We begin with an antibody Fv, a heavy and a light variable domain, modelled against a RelE/ParE family toxin from a type II toxin-antitoxin system of Negativicutes.

Here is the target: MSSKFDIRFFQTASGRVPVQEYLDTLATTNKDSYITVLTYIKMLAKQGSMLGFPYVRKMQGNVWELRPKSERVLYCCIEGNTIYLLHAFSKKSNKTPAKELKTALQRYKQLIQG

And here is the starting design: VH: QVQLQESGPGLVAPSQSLSITCTVSGFSLTSSNMNWVRQPPGKGLEWLGMIFGNGDAYYNSALKSRLSISKDNSKSQVFLKMNSLHTDDTARYYCARNTDEGMGYWGQGTTLTVSS VL: DIVLTQSPASLSASVGETVTITCRASGNIDDMLAWYQQKQGKSPQLLVYYDDELADGVPSRFSGSGSGTQYSLKINSLQPEDFGSYYCQHFELGQYTFGGGTKLEIK

Predicted starting complex, target first:
């Protein structure tokens, strides 16, 4: 059992940090949503995927979805209680679009292949 | 198989304290989030609080000052404590386990009567 | 805190009829809504989560819908086992809230 997780942001090969870019945009375009997403990330750091329904949902393989109201953050948990934030987007429907999940799965694959 | 069973004192005087125990089997409390819900006779459901697998608890904001939820993982027990009881606290008290869909497993509930 | 108002408070219907129960929220709750069924003398049972997804084992005659502040549970072709009380429930970080309930009685 772990009561604390280390939150890290996925970096692309070029050094971009897509979830940070998403958060920076949200902070200027929708401050209430930005605060909500940060609050959920803090809870994720404390509970991991044991935060549970309705705050998180398992997607495919090792990819999970954090559900801060109308925002979505796709993440994975790696050995040593490390959580990587892989991809984030604002939902337009209750179902996660296939392209968003595909992006997260590709980033997960890059992460574990080293 | 998953089982939940509530047990409590049945009858308590006003101003006293309540302790109700939820004993579980078929799963680990370290990997499950647990809820307490009550229902006064003839009335609707009221969520009281939850305890996460790691032991952190959250409470109904209207009742927070009187509630405490804790657990003993090794005994497979979750505890609800409530102080300063009123006759309005008379209800059936349930524990419930979250699944990936919501509160999917419920005990049968135990009745608490608060009466002088 | 979000308040959920259910309507009607009670409803009489016959087997085979289709009924709709509504749940109105005091603010936007997105898809963070569930429906529970409680038969007389029994514990509640989950029917619907994320406003329109059926829980495992729930018959397809049940359906949830809605958006924003207005949500509904529809029961097509009522069966004898569907009579009882229905509760909507909102969940947000650290707070779950139930609606006041709708009692569905056989006519």
């Amino acid at each position: 059992m772990s009561s604390k997780f280390d939150i890290r942001f996925f970096q692309t090969a070029s050094g971009r940090v897509p979830v940070q870019e998403y958060l920076d945009t949200l902070a200027t375009t929708n401050k209430d949503s930005y605060i909500t997403v940060l609050t959920y990330i803090k809870m994720l750091a404390k509970q991991g995927s044991m935060l549970g329904f309705p705050y998180v949902r398992k997607m495919q393989g090792n990819v999970w979805e954090l559900r801060p109201k109308s925002e979505r953050v796709l993440y994975c948990c790696i050995e040593g209680n490390t959580i990587y934030l892989l991809h984030a987007f604002s939902k337009k429907s209750n179902k996660t679009p296939a392209k968003e999940l595909k992006t997260a799965l590709q980033r997960y694959k890059q992460l574990i292949q080293g | 198989q998953v089982q939940l069973q509530e047990s409590g004192p049945g009858l308590v005087a006003p101003s006293q304290s309540l302790s109700i125990t939820c004993t579980v089997s078929g799963f680990s409390l370290t990997s499950s989030n647990m809820n307490w819900v009550r229902q006064p006779p003839g009335k609707g459901l009221e969520w009281l609080g939850m305890i996460f697998g790691n032991g952190d608890a959250y409470y109904n904001s209207a009742l927070k000052s009187r509630l405490s939820i804790s657990k003993d993982n090794s005994k497979s027990q979750v505890f609800l404590k409530m102080n300063s009881l009123h006759t309005d606290d008379t209800a059936r008290y349930y524990c419930a386990r979250n699944t990936d869909e919501g509160m999917g497993y419920w005990g049968q509930g135990t009745t608490l009567t608060v009466s002088s | 805190d979000i308040v959920l108002t259910q309507s009607p408070a009670s409803l009489s219907a016959s087997v085979g009829e289709t009924v709709t129960i509504t749940c109105r929220a005091s603010g936007n709750i997105d898809d963070m809504l569930a429906w529970y069924q409680q038969k007389q003398g029994k514990s509640p049972q989950l029917l619907v989560y994320y406003d329109d997804e059926l829980a495992d084992g729930v018959p397809s005659r049940f359906s949830g819908s809605g958006s924003g502040t207005q949500y509904s549970l529809k029961i097509n072709s009522l069966q004898p086992e569907d009579f009882g009380s229905y509760y909507c429930q909102h969940f947000e970080l650290g707070q779950y809230t139930f609606g006041g309930g709708t009692k569905l009685e056989i006519k």

Every structure and outcome here comes from computation, with no affinity measured. H: and L: mark the binder's heavy and light chains, and residues without a prefix belong to the target. Numbering runs sequentially along each chain.

The Fv sits over a target loop carrying F53, P54 and Y55, with L:Y49, L:Y50, L:F91 and L:Y96 gathered around F53 and P54. On the neighbouring helical surface, H:F52 rests against Q47 and L51, H:N33 hydrogen-bonds to the L51 backbone, and L:L93 meets Y40 and M43. Salt bridges join H:D56 to K46, L:E53 to R57, and L:D31 to R67 and R72. This is our first template, meaning the best design so far, against which each variant is compared.

H:F52->Y/L:E92->Q is predicted to weaken binding greatly. In the template, the phenylalanine lies against Q47 and L51, while the glutamate bonds to Y55 through its backbone. The variant cannot be placed reliably on the target. Glutamine could offer the same backbone bond, which casts some suspicion on the added hydroxyl, but neither substitution is tested alone. We keep the template.

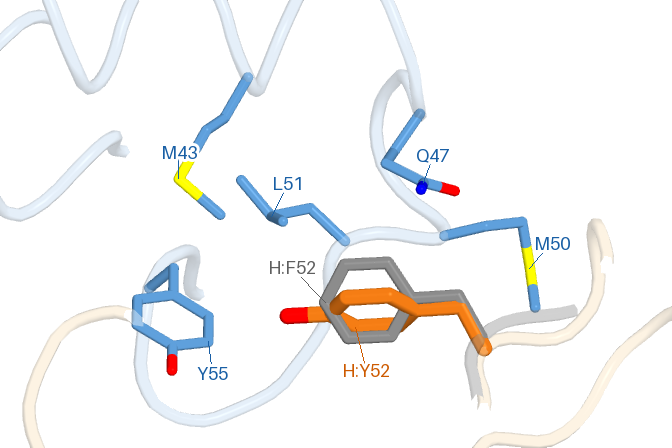
H:F52->Y beside M43, Q47, M50, L51 and Y55, with the old side chain gray, the new one orange and target residues blue. Dashes in these pictures mark polar contacts in a single prediction; the discussion ignores those that don't recur across predictions.

Next, H:T99->Y/L:F91->M is predicted to be deleterious. The threonine only grazes F53, whereas the phenylalanine covers F53 and P54. With no dependable pose for the variant, we cannot tell whether the bulky tyrosine or the flexible methionine is responsible.

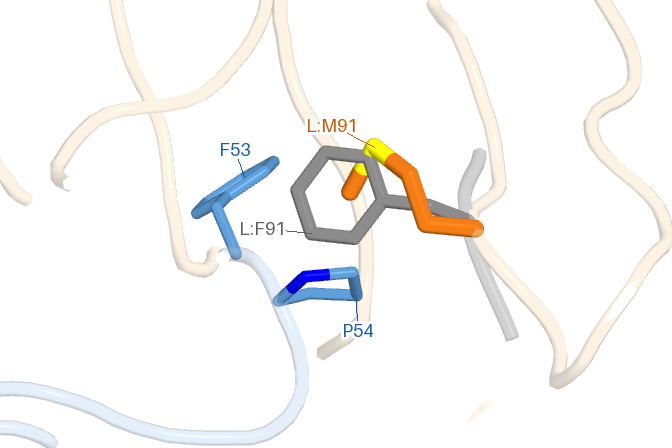
L:F91->M next to target residues F53 and P54.

For L:D31->N/L:Y49->M, the prediction is much weaker binding. Asparagine lacks the charge that pairs with R67 and R72, and methionine removes a framework ring from F53. Either loss could matter, but the modelled placement is too uncertain to show new contacts.

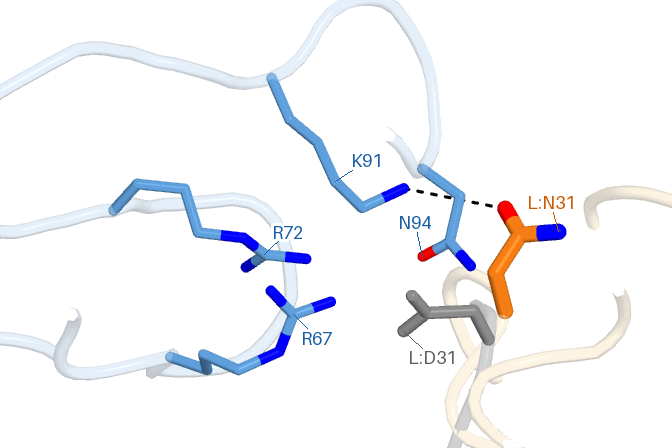
L:D31->N with R67, R72, K91 and N94.

H:N33->R/L:L93->D is predicted to be strongly deleterious, and no convincing pose emerges. A long, charged arginine replaces the compact amide bonded to the L51 backbone, and a carboxylate replaces the leucine among Y40, M43 and Y55. Stripping water from an unpaired charge is costly, which plausibly counts against both.

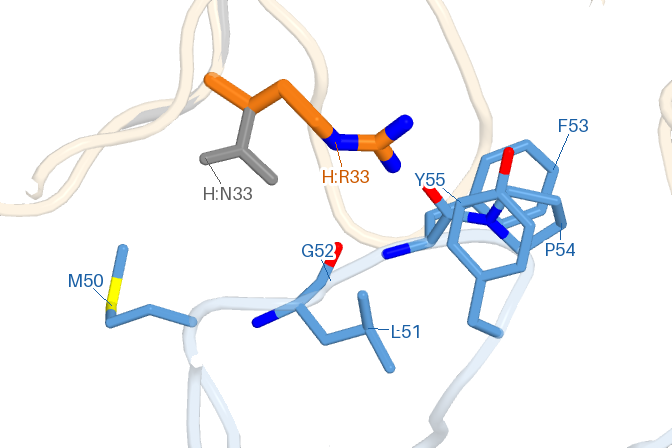
H:N33->R, laid onto the template's pose, near M50, L51, G52, F53, P54 and Y55.

Now take L:D30->Y/L:M32->Q/L:Y96->W, which is predicted to strengthen binding. L:Y30 leans on K69, which the aspartate scarcely reaches. L:Q32 gives up the methionine's contact with P54. L:W96 keeps P54, extends to F53 and hydrogen-bonds to Y55, as suits a broad ring system with its own donor. These gains may outweigh the loss of the L:D31 bridges to R67 and R72, though credit belongs to the set. This variant becomes the template.

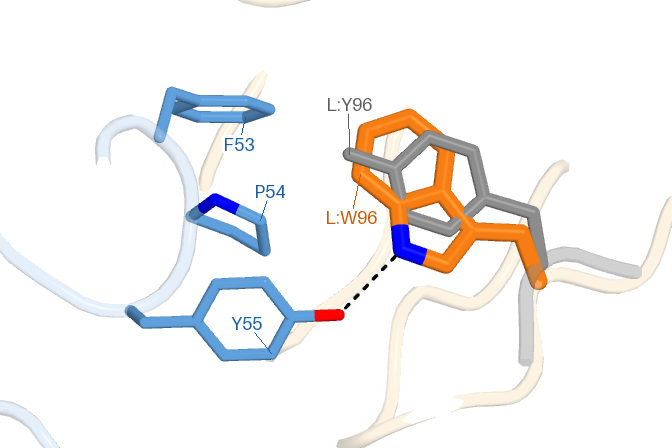
L:Y96->W beside F53, P54 and Y55.

H:D56->S/L:G94->W is predicted to be roughly neutral. Serine retains the hydrogen bond to Q47 but cannot form the salt bridge to K46. Tryptophan settles against M43 and Y55, where glycine offers almost nothing. Perhaps the new packing offsets the lost charge pair; the template stays.

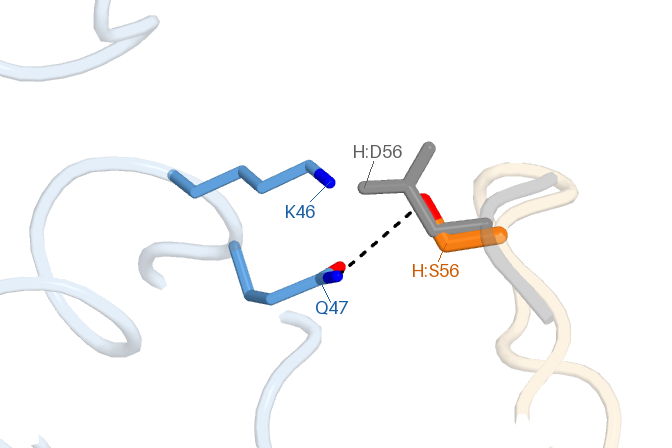
H:D56->S with target residues K46 and Q47.

With H:G102->H/L:Y50->G, predicted binding falls sharply. L:Y50 spans F53, P54, R57 and R67 and hydrogen-bonds to the P54 backbone, so glycine removes a well-connected side chain. Histidine also adds bulk near F53. The variant has no trustworthy pose, and the missing tyrosine is a likely but unproven cause.

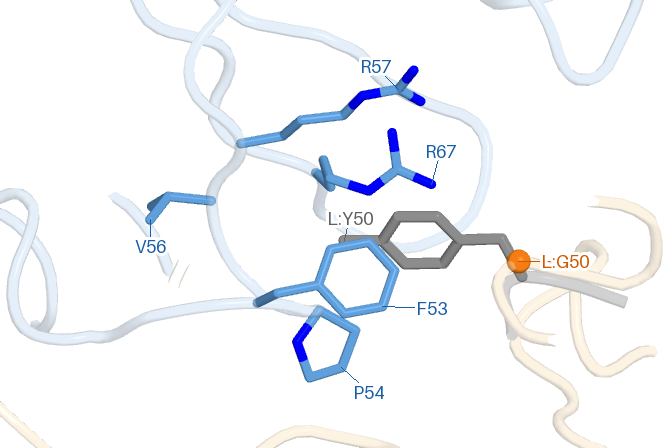
L:Y50->G among F53, P54, V56, R57 and R67.

L:Y30->D/L:F91->L is predicted to weaken binding. Returning to aspartate trades the contact with K69 for one with S70. Leucine still meets F53 and P54, but L:W96 slips off F53. The L:D31 bridges to R67 and R72 come back without rescuing the variant, suggesting that they count for less than the lost packing.

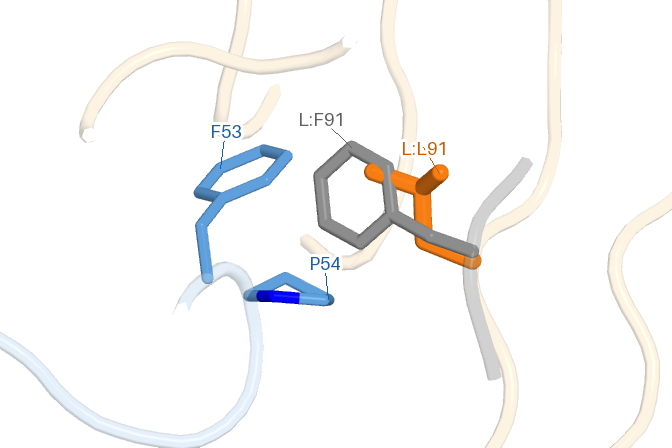
L:F91->L alongside F53 and P54.

In the second heavy-chain binding loop, H:G53->A/H:Y58->F is predicted to be beneficial. Alanine, like glycine, only brushes M50. Phenylalanine rests on M43, whereas the template's tyrosine has no consistent partner, and a ring without a hydroxyl may better suit that nonpolar neighbour. Elsewhere, H:M50 reaches Y55 and H:N98 bonds to the F53 backbone, while L:E92, L:L93 and L:W96 lose interactions with Y55. We carry both substitutions forward.

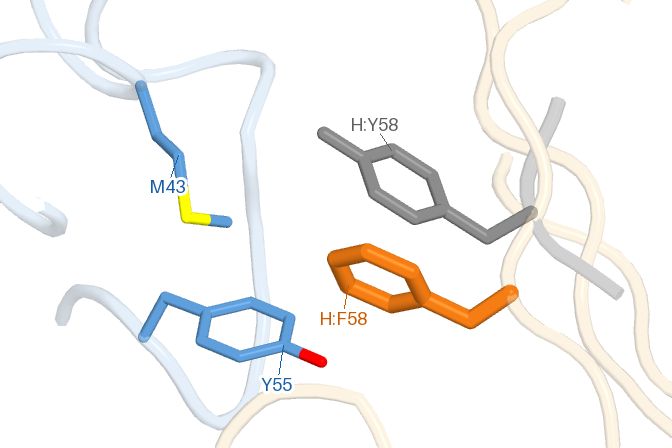
H:Y58->F with M43 and Y55.

H:D100->V/L:E92->W/L:L93->I is predicted to weaken binding severely. Valine remains at the fringe of F53, isoleucine preserves the leucine's contacts with T39, Y40 and M43, and tryptophan reaches T36 and K69 where glutamate merely skims Y55. Elsewhere, H:D56 loses its bridge to K46 and H:M50 leaves Y55. These contacts do not readily explain so large a drop.

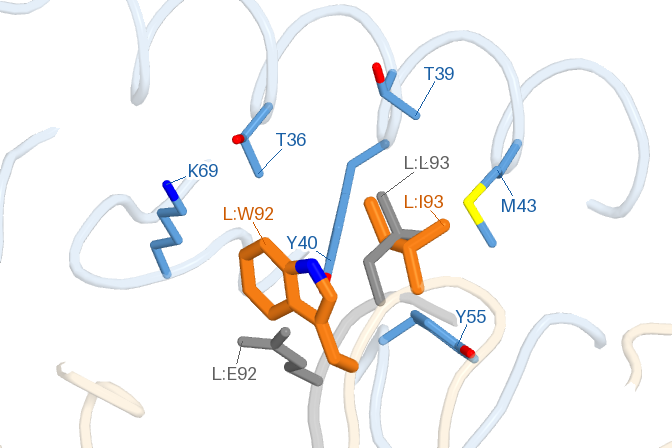
L:L93->I/L:E92->W near T36, T39, Y40, M43, Y55 and K69.

L:D52->Q/L:E92->V leaves predicted binding about where it is. The acidic residues make only glancing contact with N94 and Y55, respectively, and their replacements find no lasting partner. Neither charge seems essential here, and we adopt neither substitution.

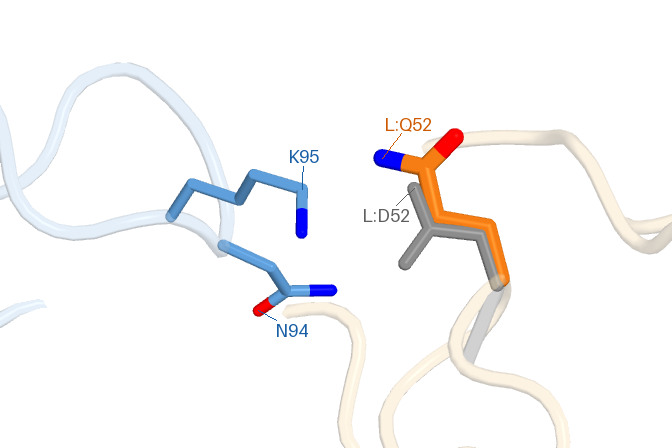
L:D52->Q beside N94 and K95.

Then comes H:N33->T/H:F52->T, predicted to be highly deleterious. In the template, the asparagine bonds to the L51 backbone and the phenylalanine touches Q47, L51 and Y55. Short, branched threonine may lack the reach for the first job and the surface for the second, although no reliable pose is available to check.

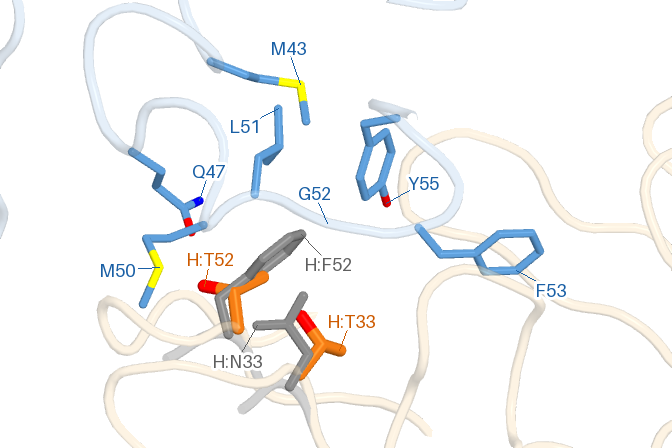
H:F52->T/H:N33->T with M43, Q47, M50, L51, G52, F53 and Y55.

H:T30->F/H:F52->Y/L:W96->V is predicted to weaken binding substantially. H:F30 finds no steady partner, where threonine just reaches M50. H:Y52 keeps Q47 and L51 but loses Y55, and L:V96 gives up the tryptophan's hold on F53 and P54. Uncovering that loop is a plausible cause. Tyrosine at H:52 has also now appeared in two large setbacks, though never alone.

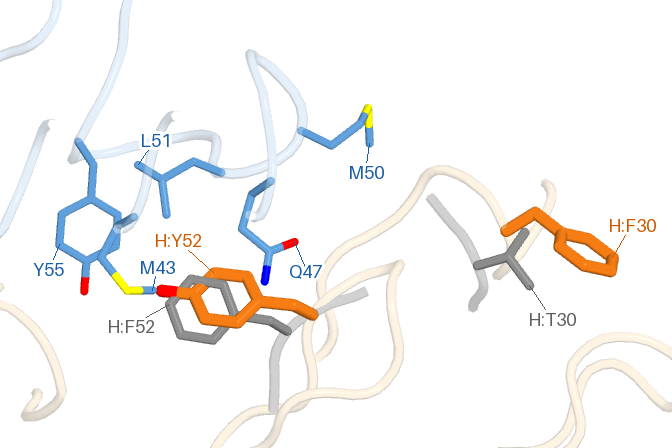
H:F52->Y/H:T30->F with M43, Q47, M50, L51 and Y55.

For H:A53->I/L:D31->S, the predicted effect is essentially neutral. Isoleucine makes fuller contact with M50 than alanine does, while serine loses the aspartate's faint touch on N94. An added nonpolar contact does not guarantee a gain, and the template is unchanged.

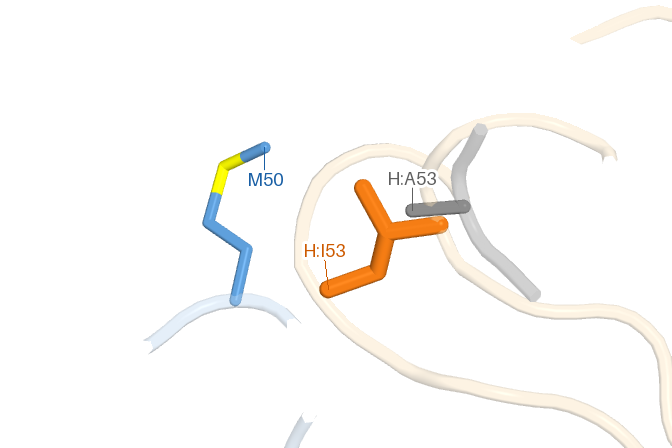
H:A53->I next to target residue M50.

H:S31->A/H:F58->L/L:F91->W is predicted to make little difference. H:A31 stays at the edge of M50, leucine loses the ring's contact with M43, and tryptophan covers F53 and P54 as phenylalanine does. New hydrogen bonds from H:N33 to the M50 backbone and from H:D56 to Q47 may compensate for the lost packing. None of these substitutions is retained.

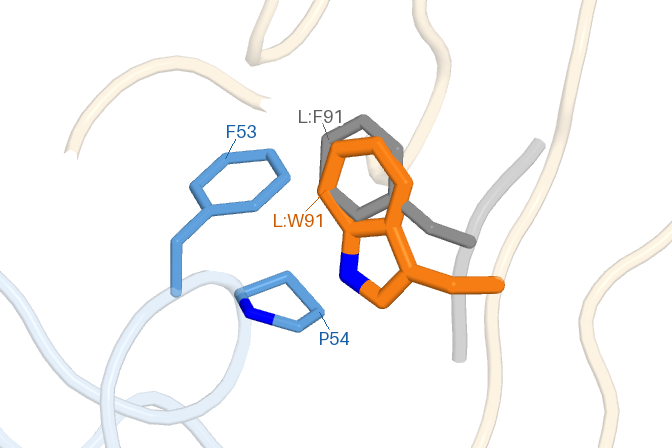
L:F91->W beside F53 and P54.

Turning to L:D31->E/L:Q32->M, we find predicted binding nearly unchanged. The longer glutamate forms a salt bridge with K91 and lies against N94. Methionine regains P54 at the price of the glutamine's hydrogen bond to the R67 backbone. It looks like an even exchange, and we keep the template.

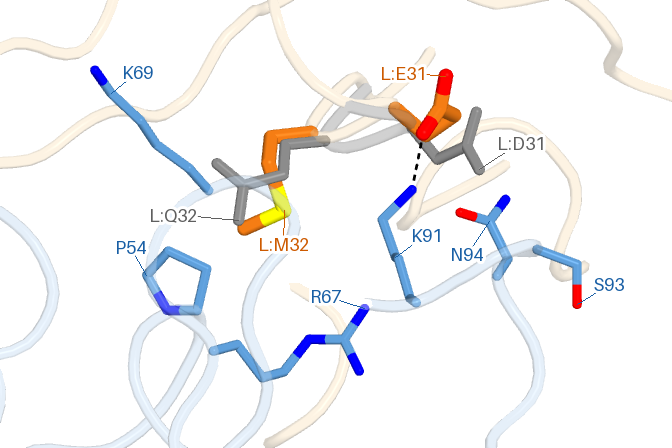
L:D31->E/L:Q32->M among P54, R67, K69, K91, S93 and N94.

L:F91->T/L:E92->G is predicted to strengthen binding. Threonine still contacts F53 and P54, so a ring is evidently dispensable at this position, and glycine, like glutamate, hardly meets Y55. Hydrogen bonds from H:N98, L:Q32 and L:Y50 to the target backbone disappear, so the contacts do not explain the gain. Smaller residues and glycine's flexibility might let the binder's loop sit more comfortably, but that is conjecture. Both substitutions are kept.

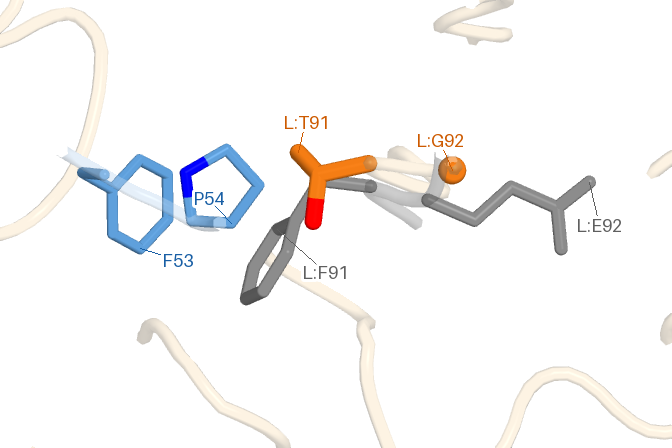
L:F91->T/L:E92->G with F53 and P54.

That variant is the best overall, predicted to bind far more strongly than the starting design. It carries H:G53->A/H:Y58->F and L:D30->Y/L:M32->Q/L:F91->T/L:E92->G/L:Y96->W, and its interface is modelled with confidence.

Here is its sequence: VH: QVQLQESGPGLVAPSQSLSITCTVSGFSLTSSNMNWVRQPPGKGLEWLGMIFANGDAFYNSALKSRLSISKDNSKSQVFLKMNSLHTDDTARYYCARNTDEGMGYWGQGTTLTVSS VL: DIVLTQSPASLSASVGETVTITCRASGNIYDQLAWYQQKQGKSPQLLVYYDDELADGVPSRFSGSGSGTQYSLKINSLQPEDFGSYYCQHTGLGQWTFGGGTKLEIK

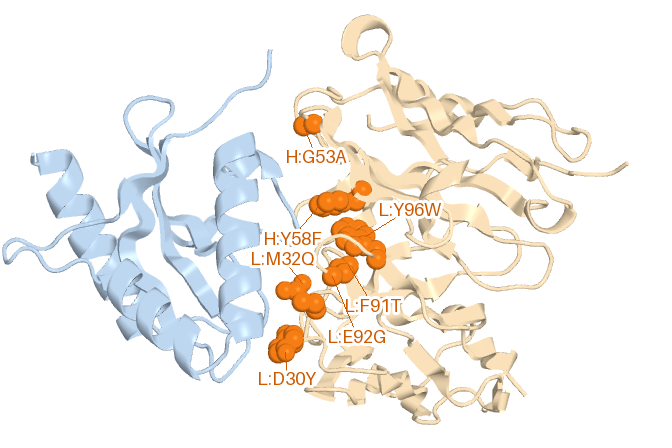
The whole final complex, with the target pale blue, the binder pale orange and side chains that differ from the start as orange spheres.

So what does this target want from a binder? The predictions favor aromatic cover for F53 and P54, supplied by L:Y49, L:Y50 and L:W96. Beside them, L:91 accepts a large ring but fares best as threonine paired with glycine at L:92. On the helical surface, they favor phenylalanine at H:52, a compact amide at H:33 for the L51 backbone, and leucine at L:93 against Y40 and M43. H:F58 on M43 and L:Y30 on K69 each belong to a favorable combination, though neither is tested alone.

Around that core, the acidic H:D56, L:E53 and L:D31 complement K46, R57 and K91, yet variants removing the charge at H:56 or L:31 can be neutral. The predictions argue against combinations that strip the rings from L:49, L:50 or L:96, replace H:F52 with tyrosine or threonine, or put charges at H:33 and L:93. Above all, they favor keeping the F53, P54 and Y55 loop and its neighbouring helix well covered.